# Antibody mutations against a carboxymuconolactone decarboxylase-like protein

The target is a bacterial carboxymuconolactone decarboxylase-like domain-containing protein.

Target sequence: MQRFTEAVEAQGLERSLVELVKIRASQVNGCAYCIDMHVLDAEAYGESHQRMHALAAWRETPFFTARERAALAYAEAATRLDHDEIDATLAVAQDHFTEDELVRLAWVVAMINTWNRVAISARATPGHHTPRARS

Starting antibody Fv, numbered sequentially along each chain: VH: EVQLQQSGVELVRAGSSVKMSCKASGYNFTKRFMNWVKQRPGQGLEWIGYNDLKKDKVTYNEKFKGKTTLTVDKSSNTAYMQLRSLTSEDSAVYFCARGPKTLRFDIFLYWGQGTTLTVSS VL: DIQMTQIPSSLSASLGDRVSISCRASQDIKKHLNWYQQKPDGTIKLLIYFAKFLFSGVPSRFSGSGSGTDYSLTISNLEQEDIATYFCQQSRSKPLTFGGGTKLEIK

Backbone model:
Amino acid sequence: MQRFTEAVEAQGLERSLVELVKIRASQVNGCAYCIDMHVLDAEAYGESHQRMHALAAWRETPFFTARERAALAYAEAATRLDHDEIDATLAVAQDHFTEDELVRLAWVVAMINTWNRVAISARATPGHHTPRARS
Amino acid sequence: EVQLQQSGVELVRAGSSVKMSCKASGYNFTKRFMNWVKQRPGQGLEWIGYNDLKKDKVTYNEKFKGKTTLTVDKSSNTAYMQLRSLTSEDSAVYFCARGPKTLRFDIFLYWGQGTTLTVSS
Amino acid sequence: DIQMTQIPSSLSASLGDRVSISCRASQDIKKHLNWYQQKPDGTIKLLIYFAKFLFSGVPSRFSGSGSGTDYSLTISNLEQEDIATYFCQQSRSKPLTFGGGTKLEIK
Repeated sequence: MQRFTEAVEAQGLERSLVELVKIRASQVNGCAYCIDMHVLDAEAYGESHQRMHALAAWRETPFFTARERAALAYAEAATRLDHDEIDATLAVAQDHFTEDELVRLAWVVAMINTWNRVAISARATPGHHTPRARS
Repeated sequence: EVQLQQSGVELVRAGSSVKMSCKASGYNFTKRFMNWVKQRPGQGLEWIGYNDLKKDKVTYNEKFKGKTTLTVDKSSNTAYMQLRSLTSEDSAVYFCARGPKTLRFDIFLYWGQGTTLTVSS
Repeated sequence: DIQMTQIPSSLSASLGDRVSISCRASQDIKKHLNWYQQKPDGTIKLLIYFAKFLFSGVPSRFSGSGSGTDYSLTISNLEQEDIATYFCQQSRSKPLTFGGGTKLEIK
């Protein structure tokens, strides 16, 4: 169910951005299962190893666009559920995303956080994910 | 590519008034706040006020009430600031600066290049 | 009104240095603090919003920190293009107020 919903909602945002957001939220929560899955998915969509390896320190790099940086800032704030940082990062993100895109981004972050919690609680073992072929 | 293009240098006589412009592009003009900022040499930056283009309301810094009038022309995406009863203390560089959609975070995200006003006796 | 005090008013440093600029508010501004750079040609750009968030296009050698009344802007690995005047601005309450500025020069 949630996998179908995530796929539908991700069609309103570029797939590269969605996977970067999912990886970063999973890093913040320490979810190895979700990091493994979404790194493999991002690679299958053509994401570079340089950008994926730098993602944990994205602020320190010039590798991400203004739109990507706005999404990553929001994703970290929303994952930590820091209300003031959520509001501040959304205030800036409004120049990089339409209202509809911001709703979809919020759903992407909420859904990956849900999967992080399920996978961590279930003690899910990484290393078994096979990404679908790129379209 | 948000751009704020301000009108050119103004040289005006004391006692008169002046109206300067700030033309916006690259975003929806009616959904943001347009701020104005004064910079005198050695005085730093002073916030003058903003126009809330969504509600068609203006908020002024108390120091500038009566001195300034902030208006907009939505059809040309242009904000205006008029200064009246000019004195030498009004000689400064004036900036327009655009904030986000919300008043909770008054961040000047993008700035115009500034308009230099010189008031002569 | 919330007064913003910047220290120092001017700063001279060498290329590659790490420098910090202090900004103090007269009351708690709860991280509602922004940093701006004014180049010698007079143009102004946002650097940091909400105390610590880098705005788009700002090099990572800039960082912001602080809470309460005390905030700082740090520039690591100083470059020639960092010659500018730096201003903090509080957005906690109106009227919005700025620090007096810090002029940065290269030795």

All structures and binding outcomes here are predictions, with no experimental measurements behind them.

## 1. Heavy L109F, light F53L

Heavy L109 grazes target V92 and D95, while light F53 rests on target A73, E85 and T89. Relative to the parent, initially the starting design, these mutations make the antibody a far poorer predicted binder. The mutant cannot be placed reliably, so its contacts offer no explanation.

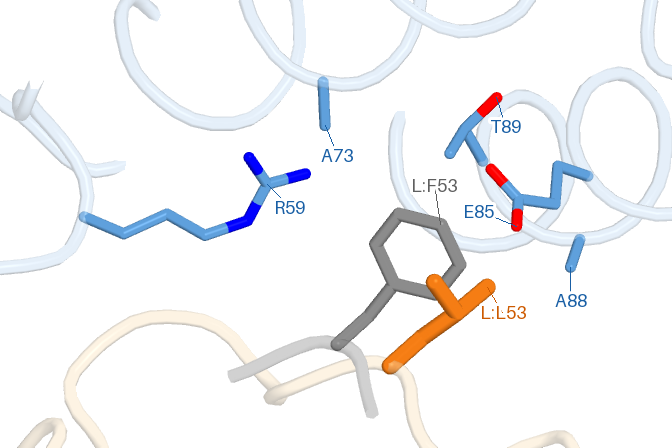
Light F53L near target A73, E85 and T89, with the old side chain gray, the new orange and target residues blue. Only one of the repeated predictions is pictured each time, with dashes for its possible hydrogen bonds; a bond that most other predictions lack is treated as absent in the text.

## 2. Light F50V, F53L

These CDR-L2 rings together cover target A73, D84, E85, A88 and T89. With both replaced, predicted affinity falls. Light V50 retains only target A88, and light L53 only target E85. The smaller side chains probably cover too little of the helical surface.

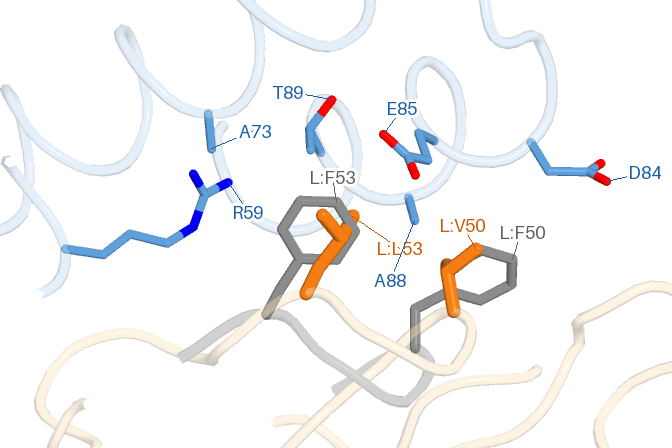
Light F50V and F53L near target D84, E85, A88 and T89.

## 3. Heavy R98P; light F50L, K52L, S56T

Heavy R98 and light K52 form salt bridges with target D95 and E85, respectively. Light F50 covers target D84, E85 and A88; light S56 meets target A66. The mutant is predicted to bind far less well than the parent. No reliable pose emerges, but stripping positive charges from an acidic interface is plausibly costly.

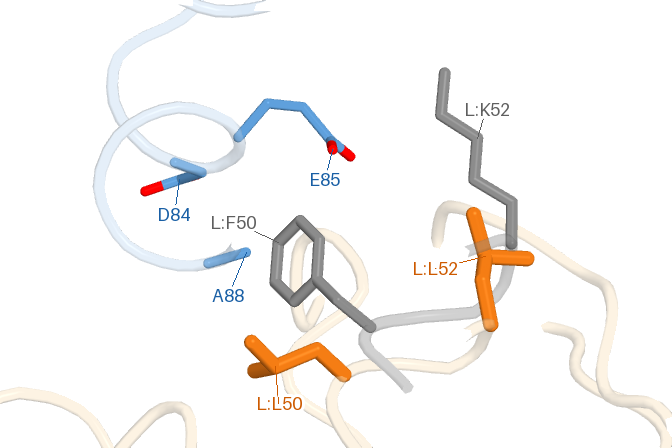
Light F50L and K52L near target D84, E85 and A88.

## 4. Heavy L53I, K101Q; light H32K, K52Y

Heavy L53 and light H32 make no lasting contact. Heavy K101 lies against target Q94 and pairs with E99, while light K52 pairs with target E85. These mutations yield a better predicted binder, which becomes the parent.

Light K32 forms a salt bridge with target D84 as heavy R104 loses its own. Light Y52 hydrogen-bonds to target E85 and leans on R59. Heavy Q101 hydrogen-bonds to target Q94 and E99, and heavy I53 stays clear. The new light-chain contacts may explain the gain, though no mutation is isolated.

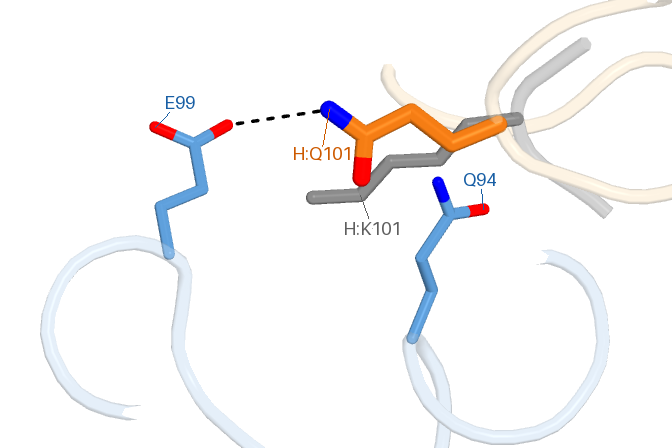
Heavy K101Q near target Q94 and E99.

## 5. Heavy R98K, I107L, L109V, Y110W

In CDR-H3, R98 pairs with target D95, while I107, L109 and Y110 skim the patch formed by target A91, V92 and D95. With these mutations introduced, predicted affinity drops sharply. No dependable pose results; although chemically conservative, the changes may disturb the loop's shape.

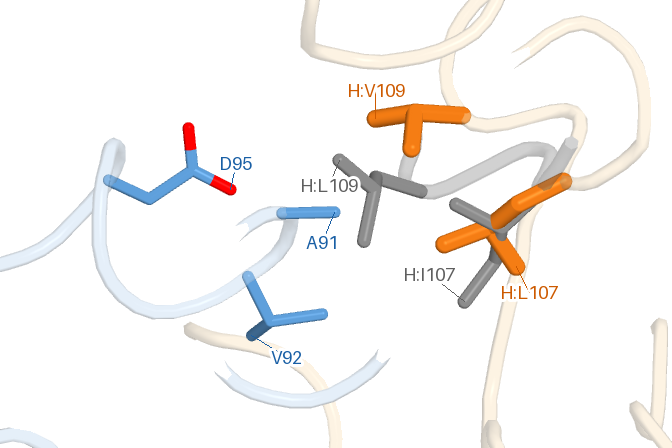
Heavy I107L and L109V near target A91, V92 and D95.

## 6. Heavy R32K, Q101Y, Y110D; light L54Y

Heavy R32 binds target D95 and the Q94 backbone, and heavy Q101 hydrogen-bonds to target Q94 and E99. Heavy Y110 brushes target D95, and light L54 target R59 and R69. In predicted binding, the mutant is far inferior to the parent. Its placement is uncertain, but heavy D110 could repel target D95.

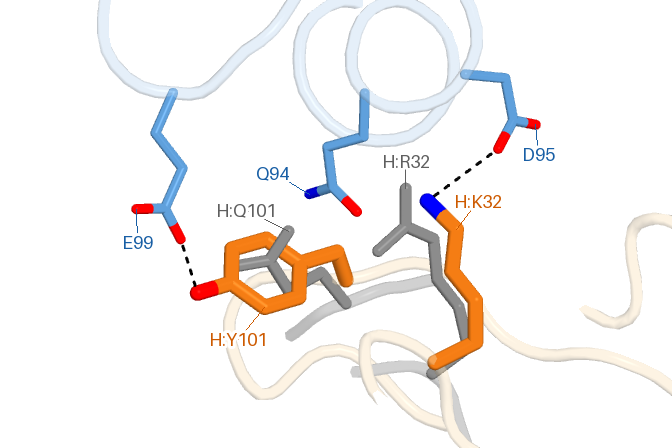
Heavy R32K and Q101Y near target Q94, D95 and E99.

## 7. Heavy I107K, L109I

Both original residues lightly touch target A91 and V92, with heavy L109 also nearing D95. The mutations make a much poorer predicted binder than the parent. No reliable pose is found, though lysine would be expected to suit this nonpolar patch badly.

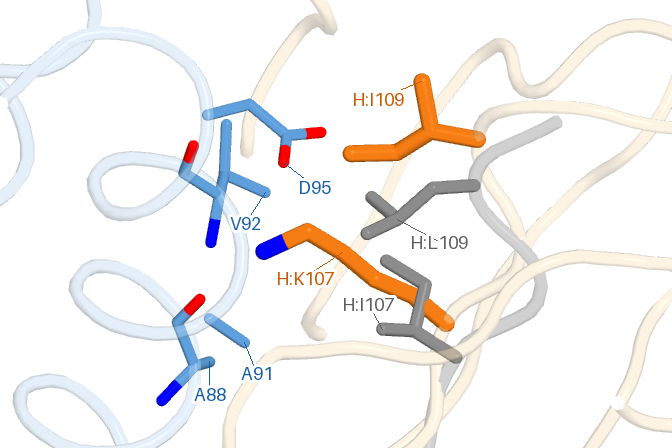
Heavy I107K and L109I, laid onto the parent's pose, near target A91, V92 and D95.

## 8. Heavy L103P, light K30R

Heavy L103 has no stable contact, and light K30 only grazes target D84. With these mutations, predicted affinity rises, and both are carried forward. Light R30 forms a salt bridge with target D84, probably helped by its longer reach and forked guanidinium group. Heavy P103 remains off the target but could contribute by stiffening CDR-H3.

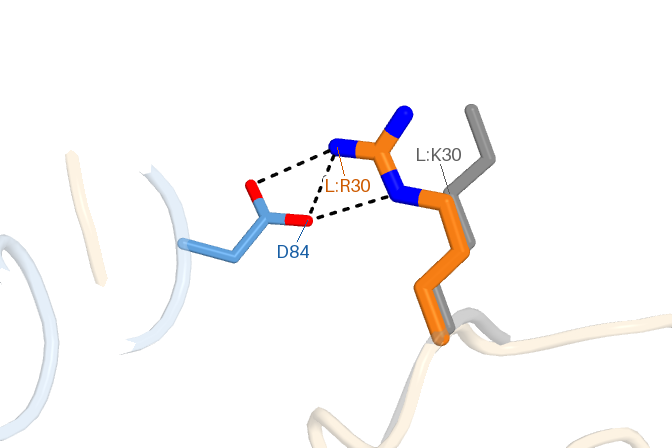
Light K30R near target D84.

## 9. Heavy I107V, light Y49R

Heavy I107 skims target A91 and V92, while the framework residue light Y49 lies against target A88 and V92. The mutant's predicted binding is far inferior to the parent's. It has no trustworthy pose, but arginine may be a poor substitute for a ring covering hydrophobic side chains.

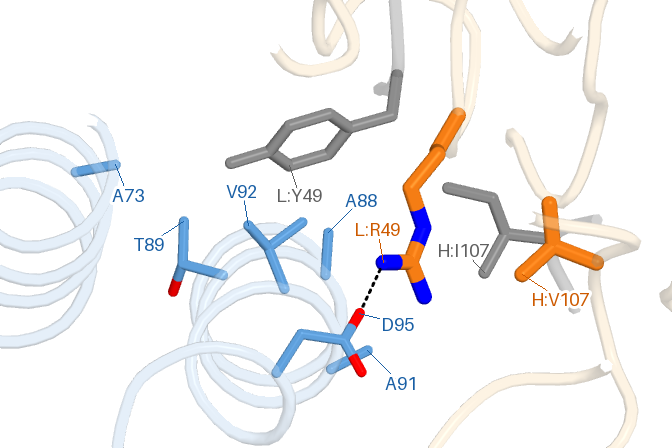
Light Y49R and heavy I107V near target A88, A91 and V92.

## 10. Heavy P100T, R104K, L109F; light S56R

Heavy P100 rests on target A91, heavy R104 pairs with target D87, heavy L109 borders target A91, V92 and D95, and light S56 meets target A66. Relative to the parent, this is a far poorer predicted binder. Again no pose is reliable. Sharing heavy L109F with mutant 1 hints that the ring fits badly there.

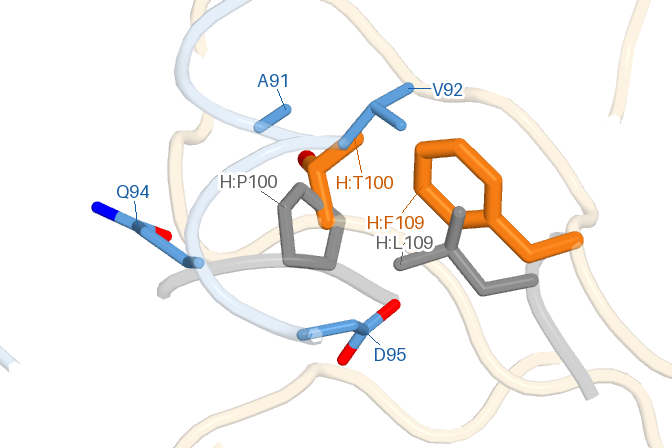
Heavy P100T and L109F near target A91, V92 and D95.

## 11. Heavy F105I, Y110I

Heavy F105 covers target D87, A88 and A91, whereas heavy Y110 just reaches target D95. With both replaced, predicted affinity falls steeply. Heavy I105 keeps the same partners, but heavy I110 loses contact and heavy Q101 releases target E99. The tyrosine may be supporting the loop.

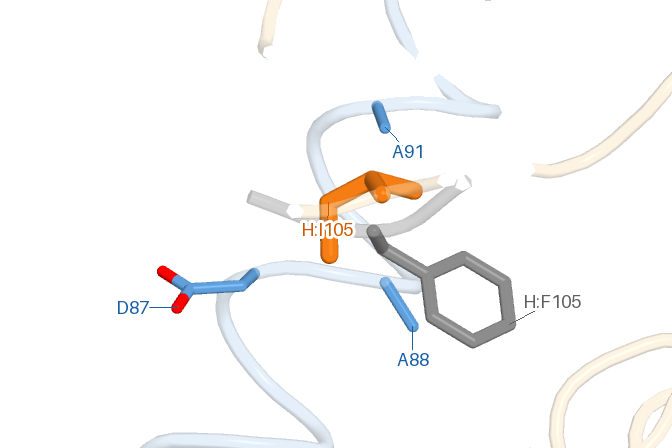
Heavy F105I near target D87, A88 and A91.

## 12. Light R30Y, F50H

Light R30 pairs with target D84, and light F50 covers target D84, E85 and A88. The mutant is predicted to bind far more weakly than the parent. Light Y30 merely brushes target D84, while the more polar light H50 keeps its partners. The lost salt bridge is a plausible cause, though heavy F105 also leaves target A91.

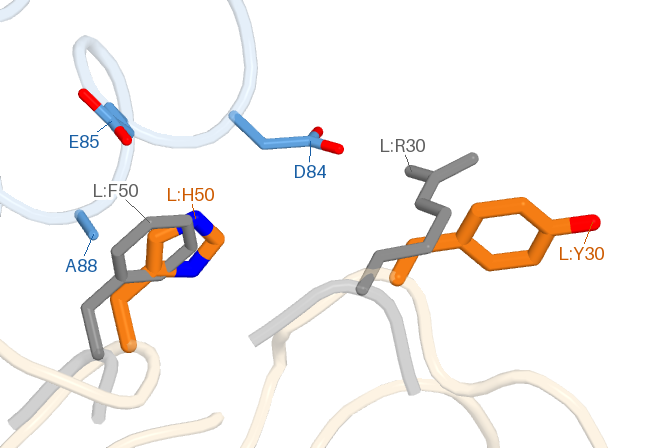
Light R30Y and F50H near target D84, E85 and A88.

## 13. Heavy R104H, light F50N

Heavy R104 lies against target D87 in a salt bridge, and light F50 spans target D84, E85 and A88. These mutations make a much poorer predicted binder. Heavy H104 loses contact and light N50 retains only target A88, probably because both are too short.

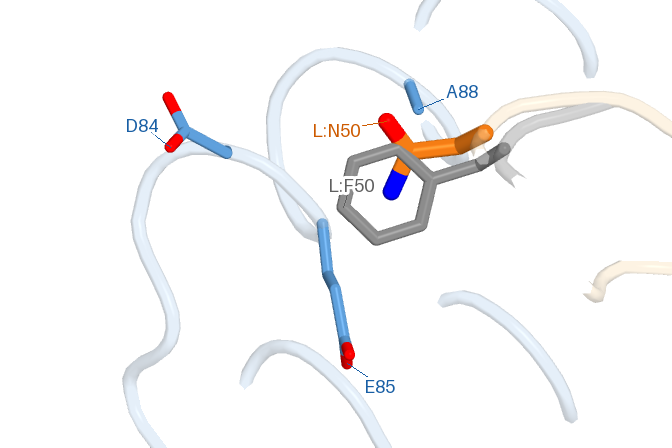
Light F50N near target D84, E85 and A88.

## 14. Heavy R98G, L109S

Heavy R98 pairs with target D95, and heavy L109 skims target A91, V92 and D95. With these mutations, predicted affinity drops markedly. The salt bridge disappears, and heavy S109 only grazes target D95. Heavy Q101 also loses its hydrogen bonds and heavy F105 leaves target D87, suggesting that CDR-H3 shifts more widely.

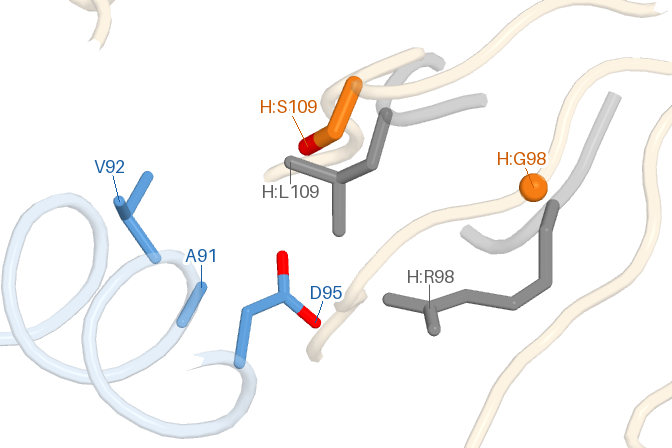
Heavy R98G and L109S near target A91, V92 and D95.

## 15. Heavy R32Y, light F53L

Heavy R32 binds target D95 and the Q94 backbone, while light F53 rests on target R59, A73, E85 and T89. In predicted binding the mutant is superior, and it becomes the parent.

Heavy Y32 hydrogen-bonds to both former partners, so charge appears unnecessary there. Light L53 makes only faint contact, but light Y52 now lies against target E85, and heavy Q101 releases target E99. These contacts do not clearly explain the gain. They do suggest, with the outcome, that light F53L was not the main liability in mutants 1 and 2.

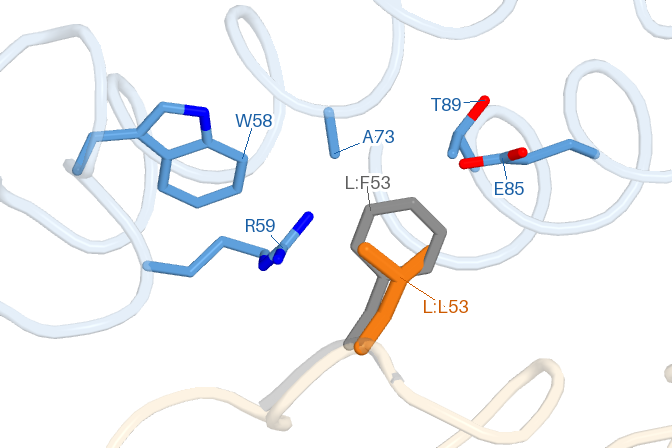
Light F53L near target R59, A73, E85 and T89.

## 16. Heavy R104K, light R92Y

Heavy R104 pairs with target D87, while light R92 has no lasting contact. The mutations give a roughly equivalent predicted binder, and the parent is retained. Heavy K104 stays against target D87 without the salt bridge, and light Y92 remains clear. Reach may matter more than ion pairing at heavy 104.

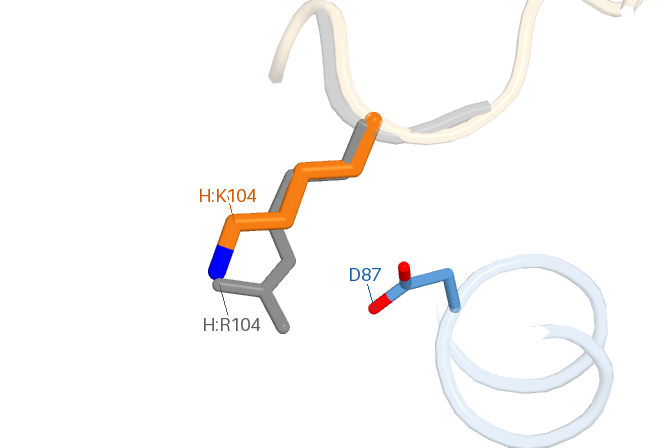
Heavy R104K near target D87.

## 17. Heavy P100A, F105V

Both original residues rest on target A91, with heavy F105 also covering D87 and A88. With these mutations, predicted affinity holds about steady, and the parent stays. Heavy A100 loosens its contact, heavy V105 keeps its partners, and light S56 and S60 gain contacts with target H96 and E60, respectively. A ring seems dispensable at heavy 105, which points toward heavy Y110I as the problem in mutant 11.

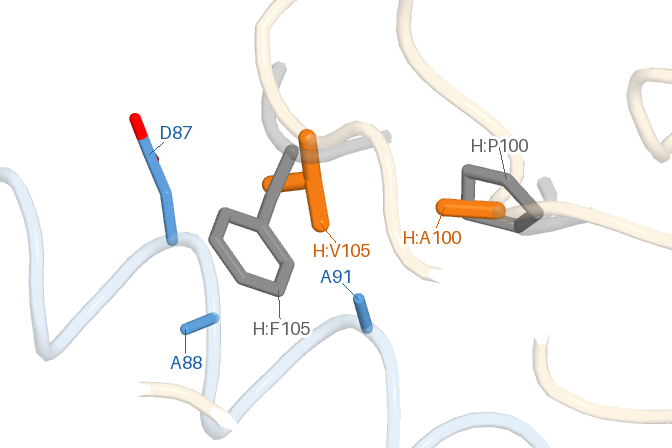
Heavy P100A and F105V near target D87, A88 and A91.

## What the predictions favor

Mutant 15 is the best design, with a confidently modelled interface and far better predicted binding than the start. It carries heavy R32Y, L53I, K101Q and L103P, and light K30R, H32K, K52Y and F53L.

Final sequence: VH: EVQLQQSGVELVRAGSSVKMSCKASGYNFTKYFMNWVKQRPGQGLEWIGYNDIKKDKVTYNEKFKGKTTLTVDKSSNTAYMQLRSLTSEDSAVYFCARGPQTPRFDIFLYWGQGTTLTVSS VL: DIQMTQIPSSLSASLGDRVSISCRASQDIRKKLNWYQQKPDGTIKLLIYFAYLLFSGVPSRFSGSGSGTDYSLTISNLEQEDIATYFCQQSRSKPLTFGGGTKLEIK

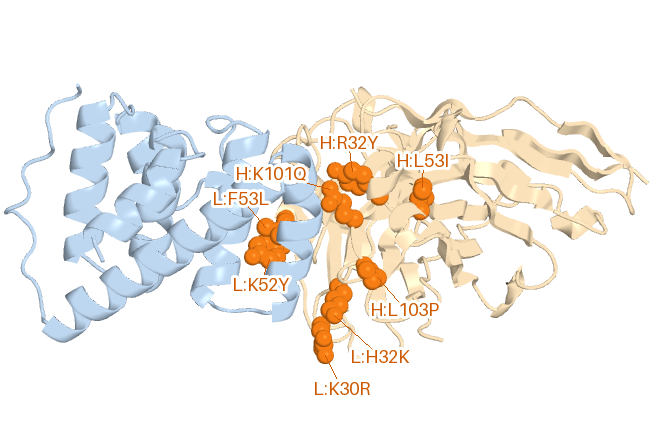
The final complex, with the target pale blue, the antibody pale orange and mutated side chains as orange spheres.

The target presents an acidic helical face with a nonpolar center. The predictions favor basic residues at light 30 and 32 for target D84, arginine at heavy 98 for target D95, and a long basic side chain at heavy 104 for target D87. Neutral hydrogen-bonding residues serve elsewhere: tyrosine at heavy 32 and glutamine at heavy 101 around target Q94 and D95, and tyrosine at light 52 for target E85.

Over target A88, A91 and V92, the predictions favor rings at light 49, 50 and 55 and a hydrophobic residue at heavy 105. They argue against replacing light F50 or heavy R98, or putting charge over this center. Heavy I107, L109 and Y110 also seem best left alone despite their faint contacts: every mutant altering them is predicted to bind far worse, although none of those mutations is tested singly.